Biochemist: The target is a STAS/SEC14 domain-containing protein from Thalassotalea litorea: MEIIEVDNATFEIHQDFIIARFAEGSDQGLEEAVLVRALLADKFTGKFGWISDRINSYSIQPKFIEGVLEDFDHLKCMAWVTYGCAIKTEVSKLSGFIPESIEKKSFESLAEAVIWTKSYLNTLPSE

The starting minibinder is: VIRINFKKVLEVLRDIVAEFRKLGPRLSPMSERKLLRIVRKYAKKHGITDPADLTLLIIAARIARNRIIKELRRRAAQ

Predicted structure:
């Protein structure tokens, strides 16, 4: 497990999933997506999952989602950990920008999201 | 724990992207050597000295270049 701290986020890099936590009040756009992709360029060689741990309130632009997901074929599932109704509404709205090929699910705890992510990845063919 | 100065790297990347957009059609045939020259020029201008920050900036610039090329192709096809 590797921890990467940046000005406005922390990333926990696990063998086959990442937990992303963005800072309170931050706003993620296209250039931030390019930097995130560059940061992750050599972190996963096989199928992996993304866990958005929404412990803070922040904004995600649709072009951030597009920018992170472009040419990211090994990303197979996304989980959101939500801690309130406003965040759940935002997550529902954001899920519309995610391709159907990426399995999506929301949880109220990080432990459940991690368990689901590992379980889902184990159902997929190698490679 | 790895620490990256995202704010500074992002500021430099924005300048690099602006130069890439100015190049327009010349961006696609541009050599890797010229890409690195552009990156180092702006990194020096902004005082990027940390090897991890510079490595991230180089990778980000390559991604940005490829995406701008794709964008220009889409516009030409419309």
């Amino acid at each position: 497990m590797e921890i990467i701290e940046v000005d406005n986020a922390t990333f926990e890099i696990h063998q086959d999933f990442i937990i992303a936590r963005f800072a309170e009040g931050s706003d993620q756009g296209l250039e931030e997506a390019v930097l995130v992709r560059a940061l992750l360029a050599d972190k996963f060689t096989g199928k992996f999952g993304w866990i958005s741990d929404r412990i803070n309130s922040y904004s995600i632009q649709p072009k951030f989602i597009e920018g992170v997901l472009e040419d990211f074929d090994h990303l197979k599932c996304m989980a959101w950990v939500t801690y309130g109704c406003a965040i759940k509404t935002e997550v529902s709205k954001l899920s519309g920008f995610i391709p159907e090929s990426i399995e999506k699910k929301s949880f109220e705890s990080l432990a459940e999201a991690v368990i689901w992510t590992k379980s889902y990845l184990n159902t997929l063919p190698s490679e | 724990v790895i620490r990256i100065n995202f704010k500074k790297v992002l500021e430099v990347l924005r300048d690099i992207v602006a130069e890439f957009r100015k190049l327009g059609p010349r961006l696609s045939p541009m050599s890797e050597r010229k890409l690195l020259r552009i990156v180092r020029k702006y990194a020096k201008k902004h005082g990027i000295t940390d090897p991890a920050d510079l490595t991230l900036l180089i990778i980000a610039a390559r991604i940005a270049r490829n995406r701008i090329i794709k964008e220009l192709r889409r516009r030409a096809a419309q």

Structural biologist: All structures and binding outcomes here are computed, with no experiments behind them.

Biochemist: Say we put p.Arg3Trp and p.Lys70Trp into the binder. Gain, loss, or no real change in binding?

Structural biologist: A large predicted loss. Binder Arg3 forms a salt bridge with target Glu5, as binder Lys70 does with target Glu70 and Asp71. Tryptophan cannot pair with those charges, and the variant has no reliable placement. Neither swap can be blamed alone.

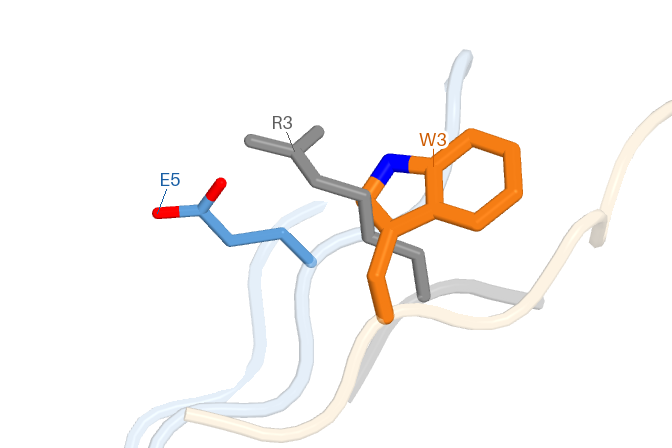
The p.Arg3Trp swap beside target Glu5, with the old side chain gray, the new one orange and the target blue. The close-ups each come from a single predicted structure, whose polar contacts are dashed; the text counts only contacts that most of the models share.

Biochemist: Does p.Ile2Thr gain or lose affinity?

Structural biologist: Neither; predicted affinity is about the same. This strand residue trades packing against target Glu2 for Ile4 but keeps its backbone hydrogen bonds to target Ile3 and Glu5, which may explain the tolerance. The starting design remains the parent.

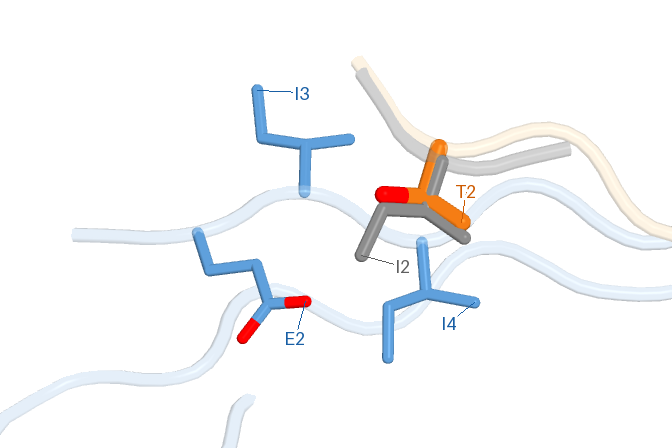
The p.Ile2Thr swap with target Glu2, Ile3 and Ile4.

Biochemist: Is p.Ala64Leu an improvement?

Structural biologist: No, a predicted regression. In the binder's third helix, leucine rests against target Val34, which alanine only grazes. However, binder Arg67 loses its packing and hydrogen bond with target Gly67, so the added bulk may disturb that neighbour.

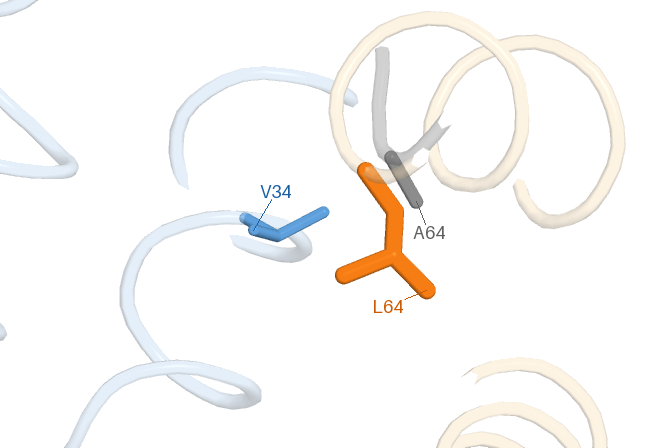
The p.Ala64Leu swap with target Val34.

Biochemist: Would p.Leu13Thr make a stronger or weaker candidate?

Structural biologist: Weaker, by prediction. Leu13, in the binder's first helix, lies against target Val34 and Leu35. Smaller, more polar threonine hardly reaches Leu35, probably leaving this hydrophobic patch less covered.

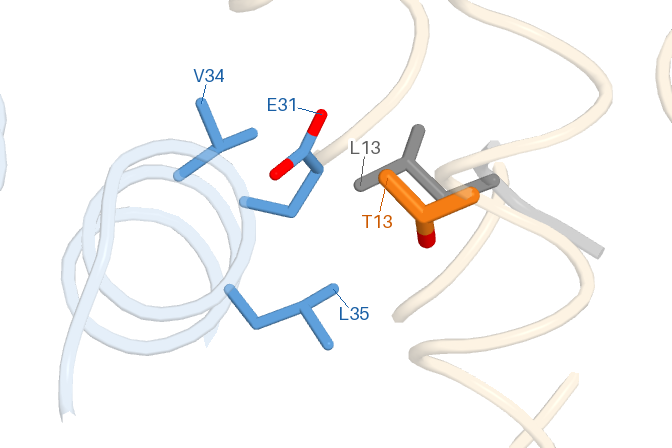
The p.Leu13Thr swap with target Glu31, Val34 and Leu35.

Biochemist: What would you expect p.Asn5Asp with p.Leu56Ile to do to binding?

Structural biologist: They are predicted to strengthen it. Binder residue 56, in the third helix, gives up target Leu35 but keeps Ala38 and Leu39. Binder Ile4, Leu13 and Ile59 gain contacts with target Leu39, Glu31 and Ala41, respectively. That repacking may outweigh placing the binder's loop residue Asp5 near the like-charged target Asp7, though the swaps' effects cannot be separated. This variant becomes the parent.

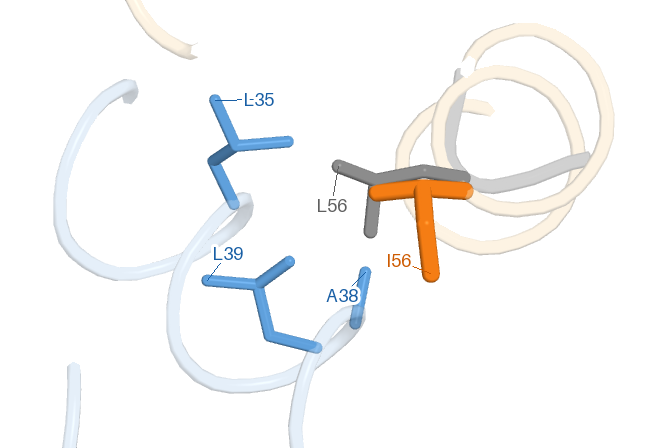
The p.Leu56Ile swap with target Leu35, Ala38 and Leu39.

Biochemist: How do p.Phe6Tyr and p.Lys7Glu together change affinity?

Structural biologist: They sharply lower predicted affinity. In the binder's first helix, residue 6 loses target Glu32 and Val36 and picks up Asn8. Residue 7 trades a backbone hydrogen bond with target Asp7 for a hydrogen bond to Asn8, and brings negative charge beside Asp7. Repulsion, a hydroxyl in a hydrophobic site, or both could be responsible.

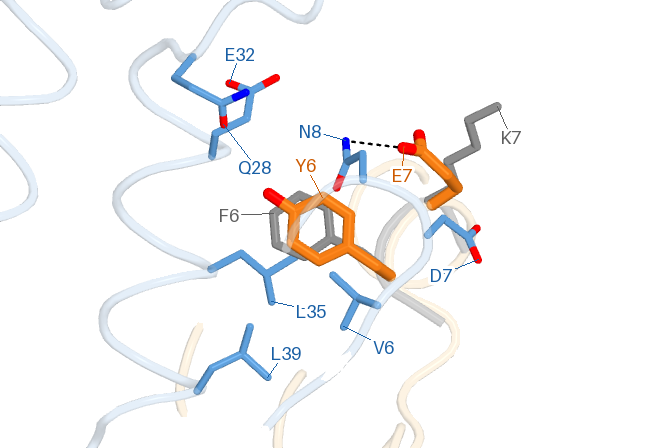
The p.Phe6Tyr and p.Lys7Glu swaps with target Val6, Asp7, Asn8, Glu32, Leu35 and Leu39.

Biochemist: Say we introduce p.Arg67Met. Gain, loss, or no change?

Structural biologist: A large loss is predicted. From the binder's third helix, Arg67 makes a salt bridge with target Glu70 and hydrogen bonds to the target backbone at Gly67 and Glu70. Methionine offers only packing against target Leu30 and Val34, apparently a poor exchange.

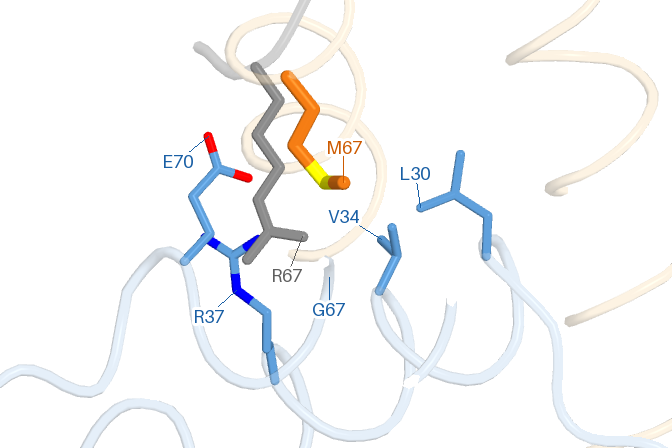
The p.Arg67Met swap with target Leu30, Val34, Arg37, Gly67 and Glu70.

Biochemist: Tell me whether p.Ile4Gln gains or loses affinity.

Structural biologist: It loses a great deal of predicted affinity. Glutamine preserves the binder strand's backbone pairing with target Glu5 but lacks isoleucine's contact with target Leu39. This suggests that the hydrophobic side chain matters as well as the backbone.

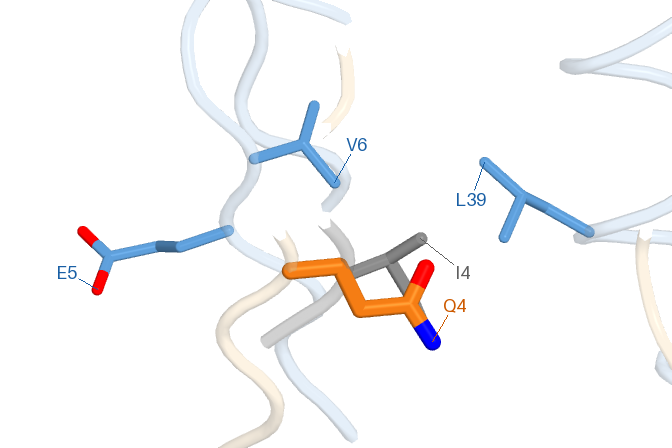
The p.Ile4Gln swap with target Glu5, Val6 and Leu39.

Biochemist: Does p.Asp5Ser with p.Phe6Val improve binding?

Structural biologist: No, the prediction is a severe regression. Serine removes the like charge beside target Asp7. Valine keeps target Val6 and Leu35 but misses Glu32, Val36 and Leu39, which phenylalanine reaches. An underfilled site is plausible, although this pair isolates neither swap.

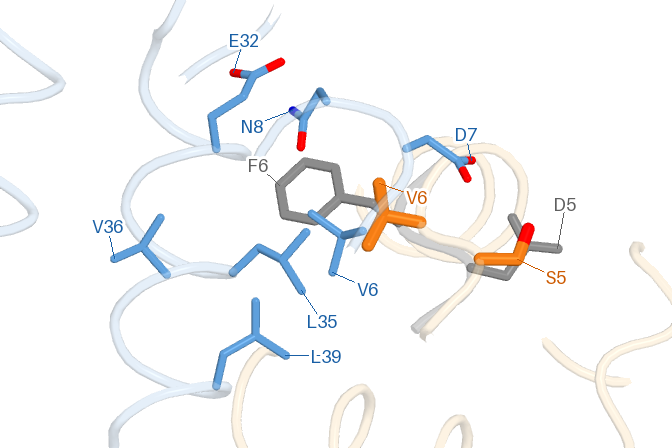
The p.Phe6Val and p.Asp5Ser swaps with target Val6, Asp7, Glu32, Leu35, Val36 and Leu39.

Biochemist: Would p.Arg67Asn be stronger or weaker?

Structural biologist: Much weaker, as modelled. Asparagine only brushes target Val34, Arg37 and Glu70. Although polar, it seems to lack the length and charge needed to replace arginine's hydrogen bonds and salt bridge.

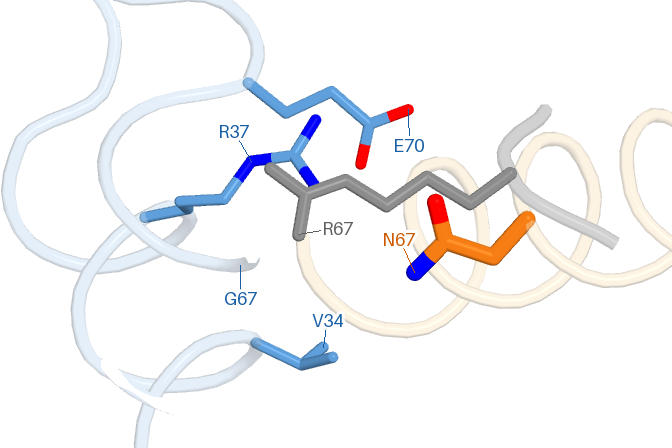
The p.Arg67Asn swap with target Val34, Arg37, Gly67 and Glu70.

Biochemist: What should p.Arg14Tyr do to binding, if anything?

Structural biologist: It is expected to weaken it greatly. This first-helix position still touches target Glu31, but its salt bridge to target Glu32 disappears. That acidic patch probably prefers a positive charge to an aromatic ring.

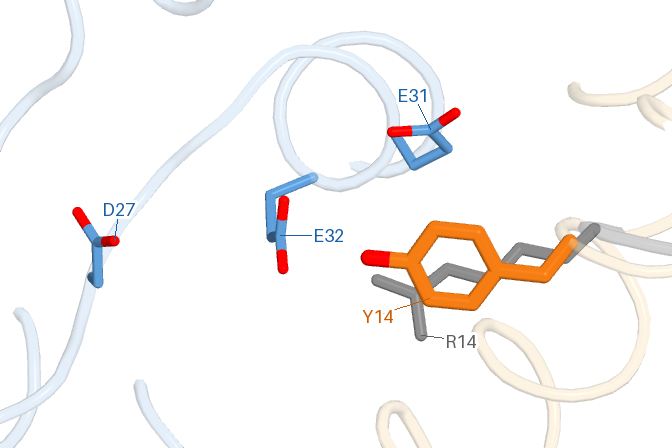
The p.Arg14Tyr swap with target Asp27, Glu31 and Glu32.

Biochemist: How does p.Arg67Tyr change affinity?

Structural biologist: Computed affinity falls steeply. Tyrosine contacts target Leu30, Glu66 and Glu70 and hydrogen-bonds to Glu66. These contacts apparently cannot make up for arginine's salt bridge and its bonds to the target backbone.

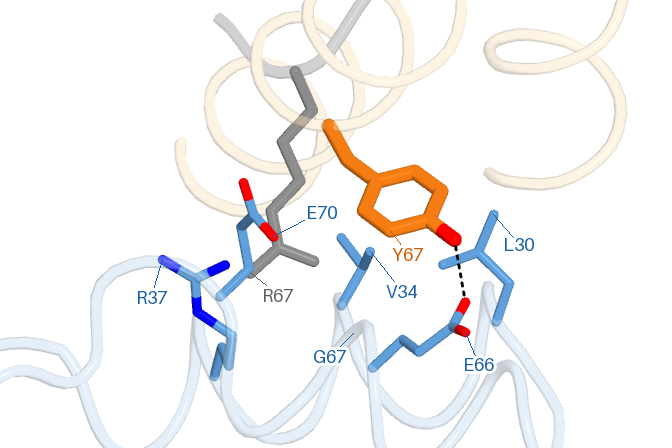
The p.Arg67Tyr swap with target Leu30, Glu66, Gly67 and Glu70.

Biochemist: Suppose we make p.Arg67Glu. Gain, loss, or neither?

Structural biologist: A large predicted loss, with no trustworthy pose to inspect. Glutamate reverses the charge that pairs with target Glu70 in the parent, so repulsion is a reasonable inference.

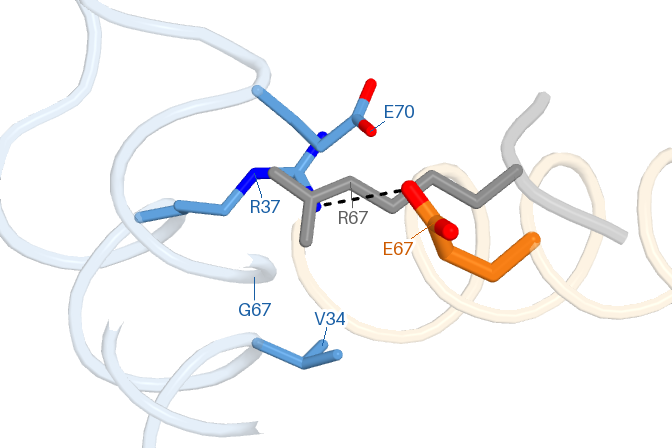
The p.Arg67Glu swap with target Val34, Arg37, Gly67 and Glu70.

Biochemist: Does p.Lys7Tyr gain or lose affinity?

Structural biologist: It is predicted to lose heavily. The backbone hydrogen bond to target Asp7 survives, and tyrosine adds packing against target Asp7 and Asn8, so the local contacts don't explain the result. Removing positive charge near an aspartate may matter.

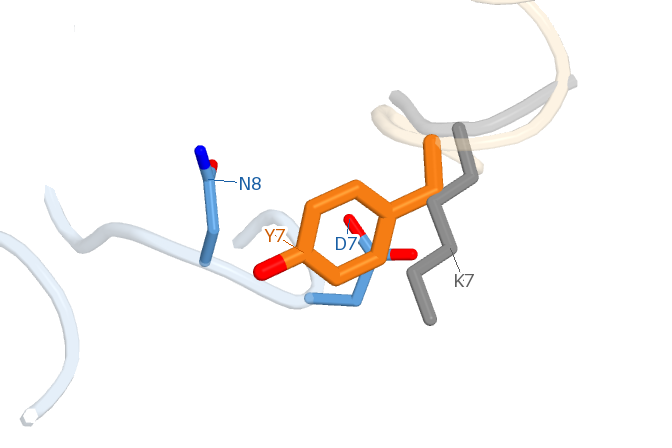
The p.Lys7Tyr swap with target Asp7 and Asn8.

Biochemist: Is p.Ile2Phe with p.Ile63Thr an improvement?

Structural biologist: No, a major predicted regression. Binder residue 2 loses its backbone pairing with target Ile3 and Glu5. In the third helix, binder residue 63 keeps target Val34 but loses Arg37 and Ala38. Either disruption could contribute.

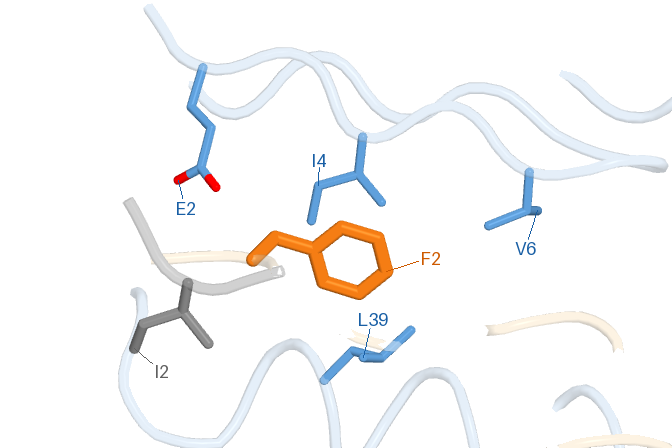
The p.Ile2Phe swap, with the old binder overlaid on the new pose, beside target Glu2, Ile4, Val6 and Leu39.

Biochemist: Would p.Arg3Glu be a stronger or weaker candidate?

Structural biologist: Far weaker, by prediction, and its position on the target is uncertain. The parent's Arg3 pairs with target Glu5, so the swap probably turns attraction between the strands into repulsion.

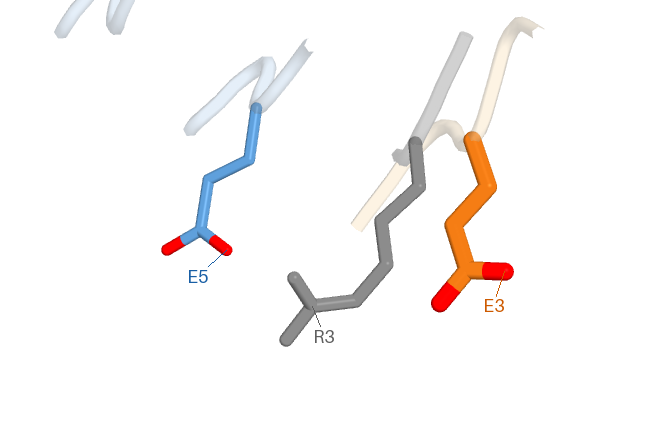
The p.Arg3Glu swap with target Glu5.

Biochemist: What would you expect from p.Leu10Lys?

Structural biologist: Stronger predicted binding. In the binder's first helix, Leu10 lies against target Glu31, Glu32 and Leu35. Lysine gives up Leu35, keeps Glu31 and forms a salt bridge with Glu32, while binder Arg14 now pairs with target Glu31. Matching both acids seems to outweigh some lost hydrophobic packing, and the swap is kept.

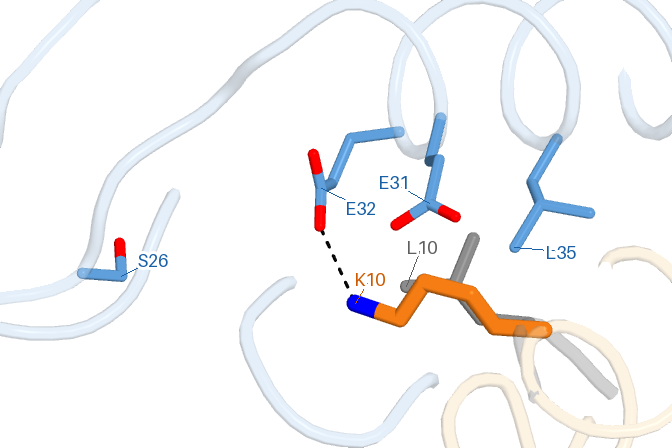
The p.Leu10Lys swap with target Ser26, Glu31, Glu32 and Leu35.

Biochemist: Which design comes out best overall?

Structural biologist: The one carrying p.Asn5Asp, p.Leu10Lys and p.Leu56Ile, whose interface is confidently modelled and predicted to be far better than the starting one: VIRIDFKKVKEVLRDIVAEFRKLGPRLSPMSERKLLRIVRKYAKKHGITDPADLTILIIAARIARNRIIKELRRRAAQ

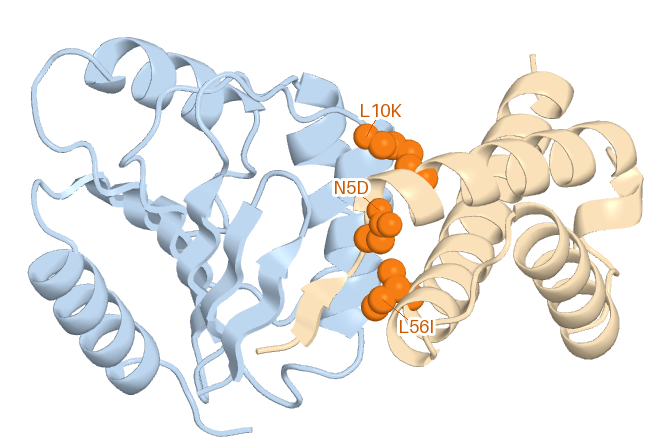
The final complex, with the target pale blue, the binder pale orange and side chains that differ from the start as orange spheres.

Biochemist: So what does this target want from a binder?

Structural biologist: The predictions favor a paired strand and a hydrophobic centre flanked by positive charges. Binder residues 2 and 4 pair with the target backbone at Ile3 and Glu5. Isoleucine or threonine serves at 2, while 4 prefers isoleucine to glutamine. Binder Phe6, Ile56, Ile59 and Ile63 cover the target helix from Val34 to Ala41.

Around that centre, binder Arg3 meets target Glu5, binder Lys10 and Arg14 meet target Glu32 and Glu31, and binder Arg67 and Lys70 meet the target's Glu70 and Asp71 patch. Arginine at 67 outperforms hydrophobic, polar, aromatic and acidic alternatives.

The predictions argue against acids at binder positions 3 and 67, tyrosine at 7 or 14, threonine in place of Leu13, and leucine in place of Ala64. They also favor keeping Phe6, Ile63 and Lys70 in the binder, though the variants test those only in paired swaps.